User: The target is a lipocalin-like domain-containing protein from Pseudomonadota.

Target sequence: MFLSKRYSIFIVSIVCLSQHVSASAIEQPSIAGSWVLESYKVEDQATHHFIPAMGEHPTGRVIFTQDHRINFVLTGDNRSKTATTDTEKAALLDSVIAYTGMWSLKENQWCTDVESAWNPKWVGTQQCREFHIHGNTLDVLTPWRQMPNWPGITRSIITFKKDI

Starting minibinder: MELSEEELIRELEKYLDKAEKRMERGEYEPGDPEENRYFAKLIYAMIDRMKKTGGSEKMKIIKNRAFQLFADYEMVMDQLEQEERRRRRRR

Here is the predicted structure of the unmutated complex.
């Protein structure tokens, strides 16, 4: 009664190790799920000032499904509930970001192939965002850029919290 | 000399009108440095006023325009950078 059964145990262990796809998914934070908006700020690189781009108390949610769908809705603060004129309605549209599409991962970014959006110019574009997950916090970053209408380099920082 | 809310709105509208027209024409280069510095001062003045008073409905409208312009520039700049990377890979 020699070592052959013990080597069979090693072979079974090697086969089990070849099935690491599930373990890799378990060990890394998943972007999938529902995330509630905390803040939307523009950061000036030189001054370290923050502009609350959607106001002090914006609302919104982003949902990433397991089958790679994304729904993103963000509304600024202090939106009128009584808008009736064309100017007032345009102001409501100017205080929304909303789009849907297919998400994918590329390194430390998610990318959305935009299918529907509040702004038609976004439809058919690919929008990629660097992101970082720290516990229940999702931080979303645009690249540092020189914007045409600003004196310095800025980026946007959008912070979400995991939904309960 | 601090601008009144109506003066601040008028100044912001002037700069937003110009920037929106540049966007429509596909002009994405940095604007005039002095104009951009003044625009930033107007934006910070608007933020300070809204913190103190909540801002008028007109001020809220102008704030939303300013943010939407910024979001649109971010979208366009992403597309331009993606196109530039594709061109470099083909050379």
């Amino acid at each position: 009664m020699f070592l052959s059964k013990r080597y069979s145990i090693f072979i079974v262990s090697i086969v089990c190790l070849s099935q690491h796809v599930s373990a890799s998914a378990i060990e890394q934070p998943s972007i999938a799920g529902s995330w509630v908006l905390e803040s939307y700020k523009v950061e000036d690189q030189a001054t370290h000032h923050f502009i609350p781009a959607m106001g002090e108390h914006p609302t919104g949610r982003v949902i990433f499904t397991q089958d790679h769908r994304i729904n993103f809705v963000l509304t600024g603060d202090n939106r009128s509930k009584t808008a009736t004129t064309d100017t007032e309605k345009a102001a409501l549209l100017d205080s929304v970001i909303a789009y849907t599409g297919m998400w994918s991962l590329k390194e430390n970014q998610w990318c959305t192939d935009v299918e529907s959006a509040w702004n038609p110019k976004w439809v058919g574009t690919q929008q990629c965002r660097e992101f970082h997950i720290h516990g229940n916090t999702l931080d979303v970053l645009t690249p540092w850029r020189q914007m045409p209408n600003w004196p310095g380099i800025t980026r946007s920082i959008i912070t979400f919290k995991k939904d309960i | 000399m601090e601008l009144s809310e109506e003066e601040l709105i008028r100044e912001l509208e002037k700069y937003l009108d110009k920037a929106e027209k540049r966007m429509e024409r596909g002009e994405y280069e940095p604007g005039d440095p002095e104009e951009n510095r003044y625009f930033a001062k107007l934006i910070y003045a608007m933020i300070d006023r809204m913190k103190k008073t909540g801002g008028s409905e007109k001020m809220k409208i102008i704030k939303n325009r300013a943010f939407q312009l910024f979001a649109d520039y971010e979208m366009v700049m992403d597309q331009l950078e993606q196109e530039e990377r594709r061109r470099r890979r083909r050379r």

All structures and binding outcomes here are computed rather than measured.

What does Y28M+K60R do? The binder's loop residue Y28 grazes the target's P148, and K60, in helix 3, rests against the target's N78.

Expert: The variant is level by the score, so the starting design remains the parent. M28 still only grazes P148, and R60 keeps both the positive charge and the N78 contact.

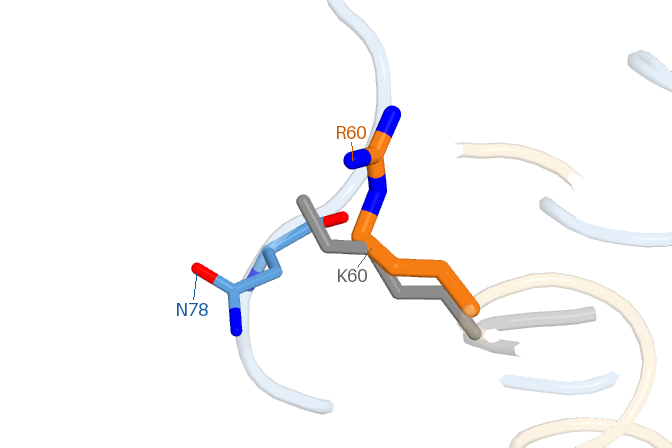
K60R beside the target's N78, with the old side chain gray, the new one orange and target residues blue. Throughout, dashed lines are the polar contacts of just the one model drawn; the description keeps to bonds found in a majority of the models.

User: And E57D? E57, in helix 3, only brushes the target's S80.

Expert: It makes no difference in silico and is not kept. The shorter D57 has no lasting contact with the target, but there was probably little to lose.

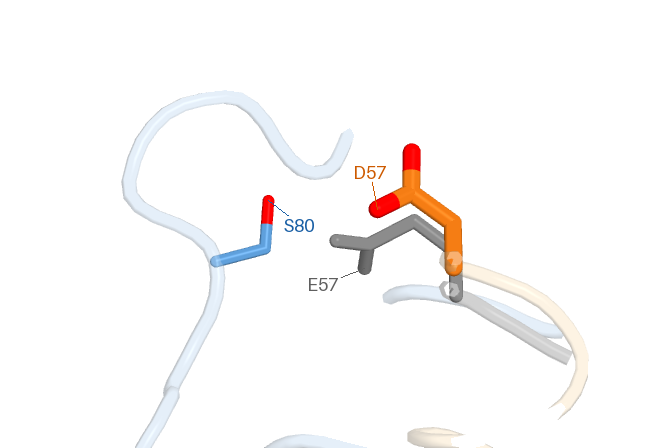
E57D with the target's S80.

User: What about F39Y+F70W? F39, in helix 2, lies against the target's N149 and W150, and F70, in helix 3, against its V42 and M147.

Expert: This variant outperforms in silico and becomes the parent. Y39 keeps the same partners. W70 retains V42 and M147, extends to the target's N149, W150 and T154, and hydrogen-bonds to its S156. The larger ring may fill this space more fully, but the two changes come together, so neither can take the credit.

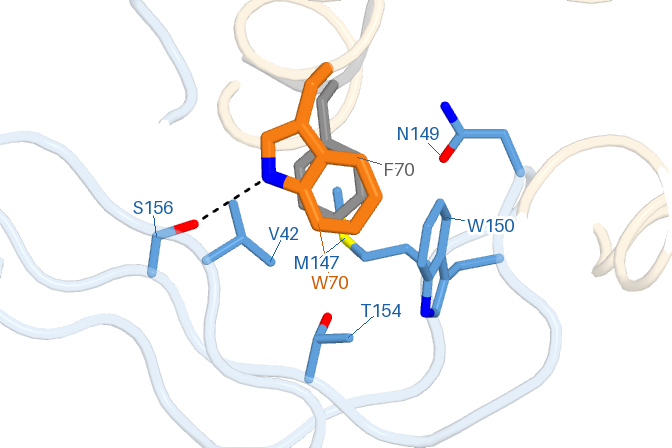
F70W among the target's V42, M147, N149, W150, T154 and S156.

User: How does E29Y+N64D fare? The loop residue E29 skims the target's P148. N64, in helix 3, hydrogen-bonds to the backbone of the target's A91 and touches its D94 and S95.

Expert: It is far inferior by the score and is dropped. Y29 still skims P148. D64 stays against D94 and S95 but loses the hydrogen bond, while the binder's Y39 loses the target's N149 and W150. Replacing a hydrogen-bond donor with a negative charge beside D94 is a plausible cause, though E29Y may contribute too.

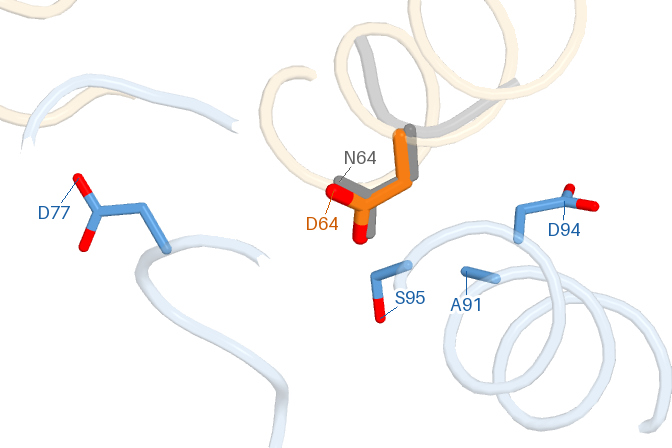
N64D near the target's D77, A91, D94 and S95.

User: What happens with K60E+K63L? K60 touches the target's N78, and K63, a helical turn along, forms a salt bridge with its D77.

Expert: The result is computed to be neutral, and the parent stays. E60 adds a hydrogen bond to N78, while L63 gives up the bridge and has no consistent partner. Either the bridge matters little or the two changes offset each other.

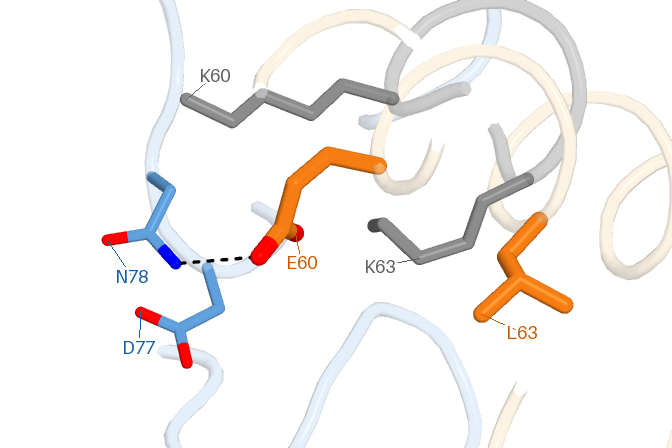
K60E+K63L with the target's D77 and N78.

User: And Y73F? Y73, in helix 3, leans on the target's P148 and N149.

Expert: By the score it ties with the parent, which is retained. F73 meets the same residues, suggesting that the ring makes the contact and the hydroxyl is dispensable.

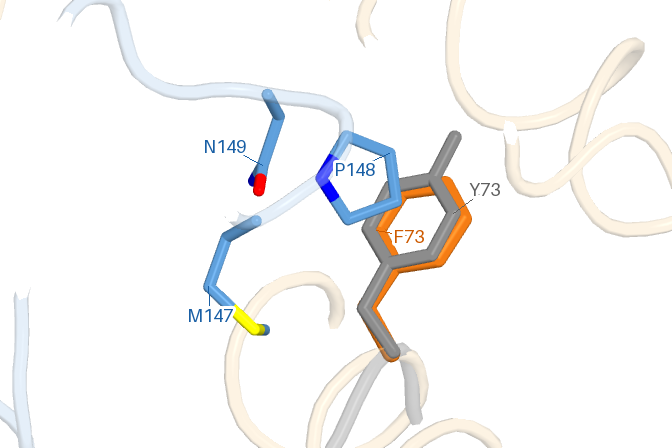
Y73F beside the target's M147, P148 and N149.

User: What does K51N+K60Q do? K51, in helix 2, forms a salt bridge with the target's E56, and K60 sits against its N78.

Expert: Nothing shifts appreciably in silico, so the pair is set aside. N51 only grazes E56, and Q60 is just within reach of the target's D77 and N78. Neither lysine appears essential.

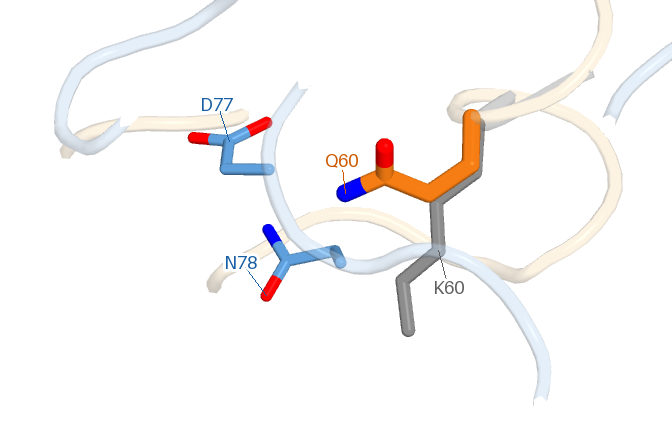
K60Q near the target's D77 and N78.

User: How about P30G? P30, in the binder's loop, rests on the target's Q146.

Expert: It is neither superior nor inferior by the score, and is not adopted. G30 loses Q146 and lightly touches the target's P148. Glycine usually loosens a loop, but this position seems to tolerate it.

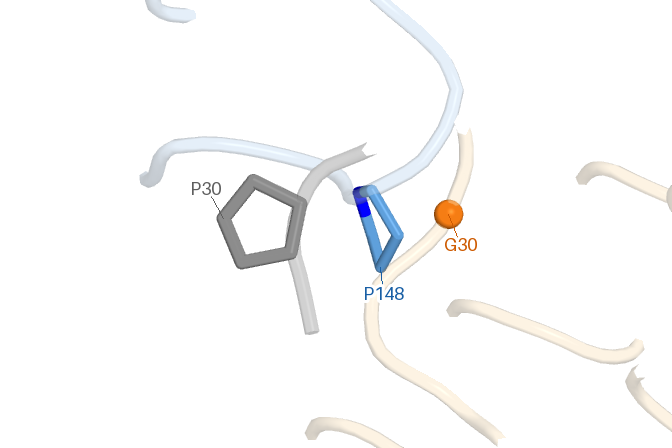
P30G near the target's P148, with the old binder laid onto the new pose.

User: What about E74D+Q82N, both in helix 3? E74 hydrogen-bonds to the target's Y40 and S156, forms a salt bridge with its R145 and touches its M147. Q82 skims the target's Q126, Q127 and C128.

Expert: The variant matches the parent in silico and does not replace it. D74 loses M147 but keeps the hydrogen bonds and the bridge, and adds a backbone-mediated hydrogen bond with R145. N82 remains marginal. A shorter acid apparently serves the same polar partners.

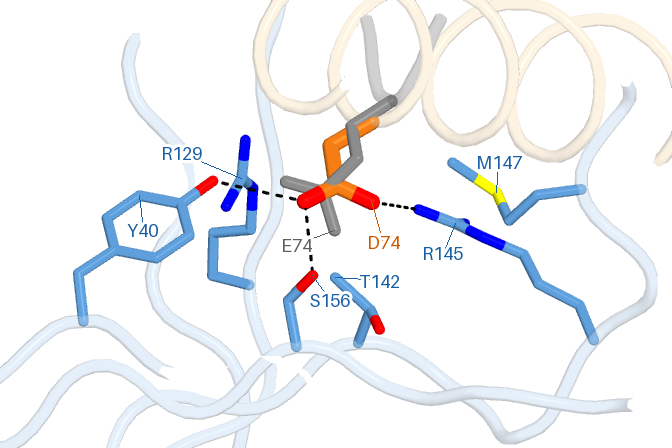
E74D among the target's Y40, R129, T142, R145, M147 and S156.

User: And R37E? R37, in helix 2, lies against the target's P151.

Expert: The charge reversal is computed to be neutral and is not carried forward. E37 also lies against P151, so the contact probably depends on the side chain's carbon stretch rather than its charged tip.

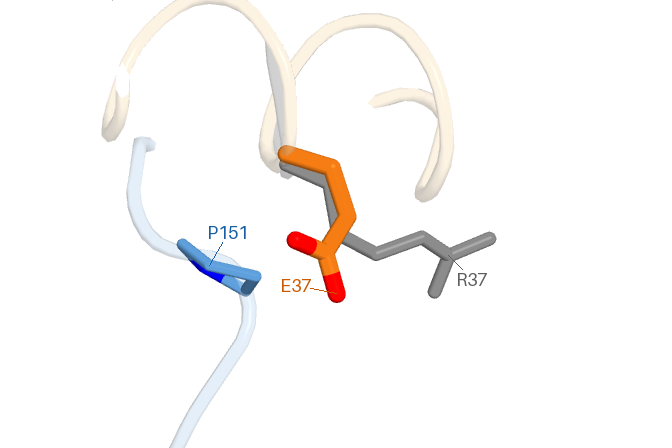
R37E beside the target's P151.

User: How does W70F+Y73F fare? W70 touches the target's V42, M147, N149, W150 and T154 and hydrogen-bonds to its S156. Y73 meets its P148 and N149.

Expert: It comes out even by the score, leaving the parent in place. F73 keeps its partners, while F70 retains only V42 and M147. Since Y73F alone is also neutral, tryptophan's extra contacts seem unnecessary here, which cautions against crediting the earlier gain to F70W alone.

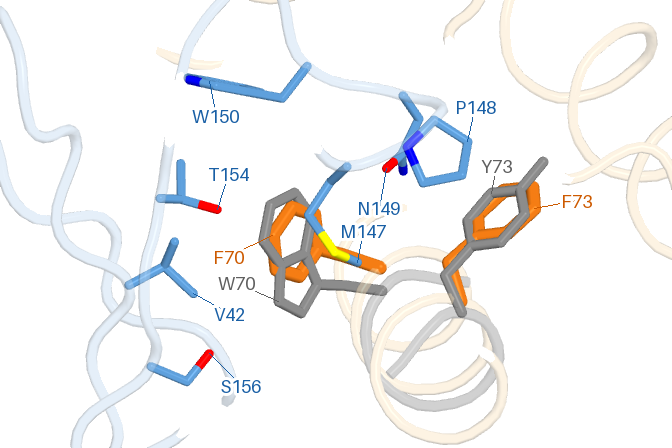
W70F+Y73F with the target's V42, M147, P148, N149, W150, T154 and S156.

User: What does I47T do? In the parent, I47 of helix 2 makes only glancing contact with the target's I51, P52 and E56.

Expert: The change is computed to be favorable, and this variant becomes the parent. T47 settles against P52. Elsewhere, the binder's F67 trades P52 for the target's I97, and the binder's R89 gains a salt bridge with the target's E107. A smaller, more polar side chain may let the helices seat better, though that is an inference.

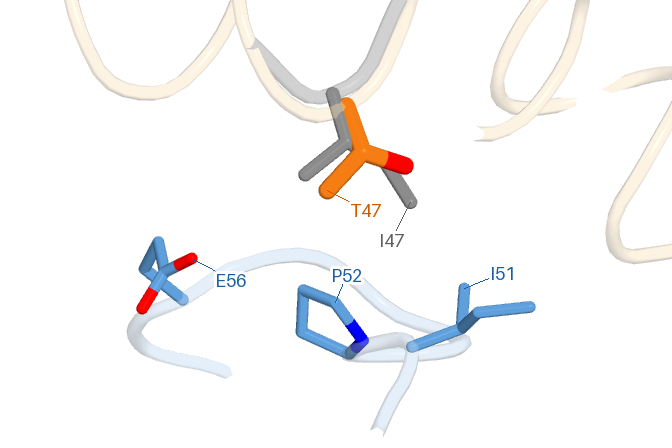
I47T with the target's I51, P52 and E56.

User: And M75F? M75, in helix 3, touches the target's W122.

Expert: It performs on a par with the parent in silico and is not kept. F75 reaches the target's I97, Y99, W118 and Q127 as well as W122. This largely aromatic patch evidently has room for a ring, but the broader contact brings no predicted gain.

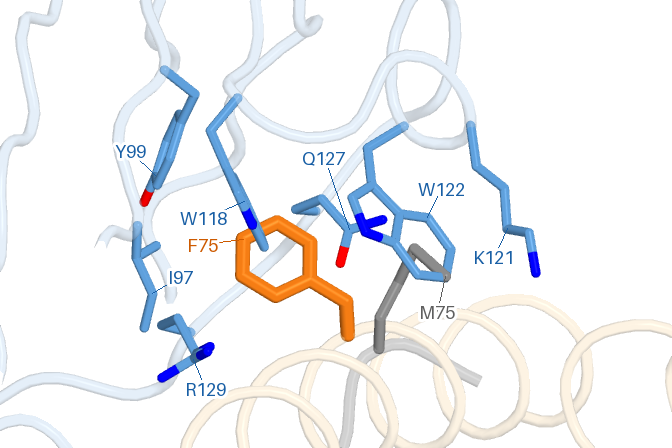
M75F among the target's I97, Y99, W118, K121, W122, Q127 and R129.

User: What about E29G+Y73F? E29 grazes the target's P148, and Y73 rests against its P148 and N149.

Expert: This variant underperforms in silico and is discarded. Both new residues keep those contacts, though the binder's R89 loses its bridge to the target's E107. Y73F is neutral on the previous parent, so suspicion falls on E29G. Both variants that replace E29 fare worse, perhaps through loop shape or charge, but the contacts at that position do not explain it.

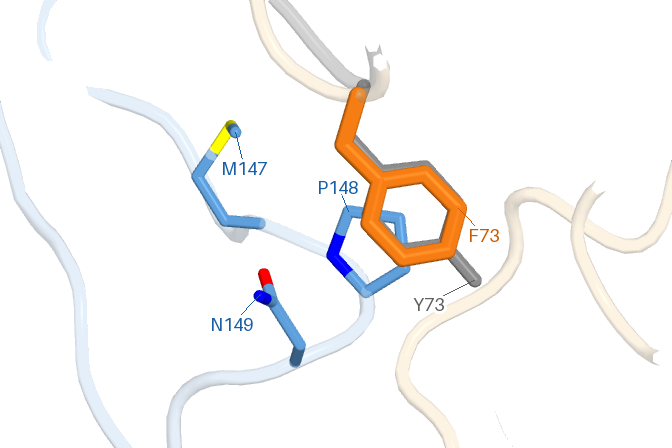
Y73F with the target's M147, P148 and N149.

User: And K60H, where K60 touches the target's N78?

Expert: The score is essentially unchanged, so the parent stands. H60 keeps the N78 contact, consistent with a permissive position. The bridge from the binder's R89 to the target's E107 disappears here too, without penalty, so it is unlikely to be decisive.

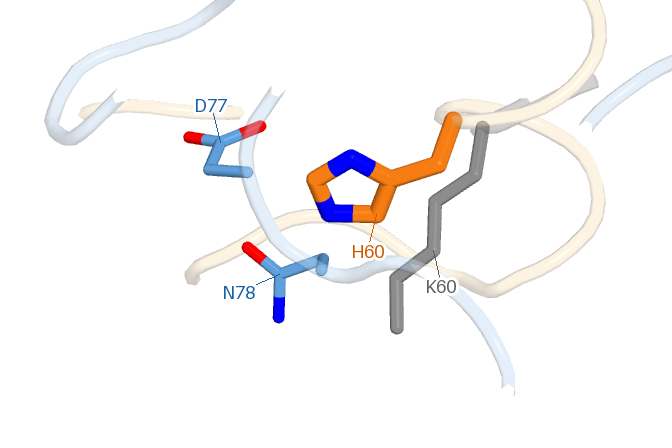
K60H near the target's D77 and N78.

User: Which design is best overall, and what does this target want from a binder?

Expert: The best carries F39Y+I47T+F70W. It is superior to the start by the score, and its interface is predicted with confidence.

Final sequence: MELSEEELIRELEKYLDKAEKRMERGEYEPGDPEENRYYAKLIYAMTDRMKKTGGSEKMKIIKNRAFQLWADYEMVMDQLEQEERRRRRRR

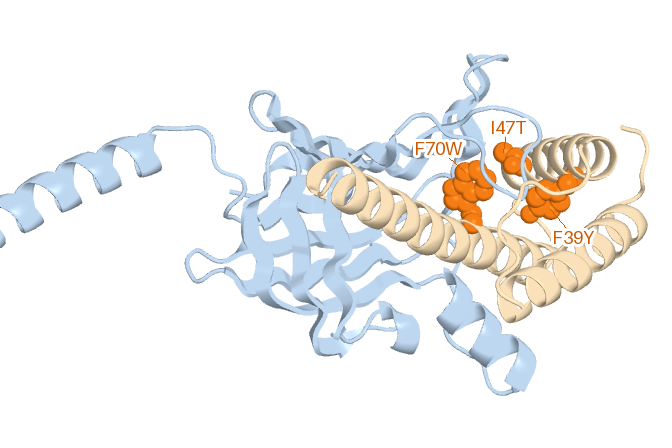
The final complex, with the target pale blue, the binder pale orange and side chains that differ from the start as orange spheres.

The predictions favor a binder that surrounds the target's loop from M147 to P151. Aromatic side chains at binder positions 39, 70 and 73 do much of this, with either tryptophan or phenylalanine tolerated at 70. The binder's G31, N36, A40, I43 and Y44 also contact that loop, and F67 meets the target's Y40, A53, M54 and I97, although none of these is varied. At binder position 47, threonine is preferred to isoleucine beside the target's P52.

Among polar contacts, the modelled interface uses an acid at binder position 74 for the target's Y40 and S156, and the binder's D78 for the target's R129 and R145. Binder positions 37 and 60 accept varied side chains, and extra bulk at 75 earns nothing.

The predictions favor keeping the binder's N64 and E29. An acid at 64, beside the target's D94, and replacement of E29 are the changes to avoid, though neither is tested alone.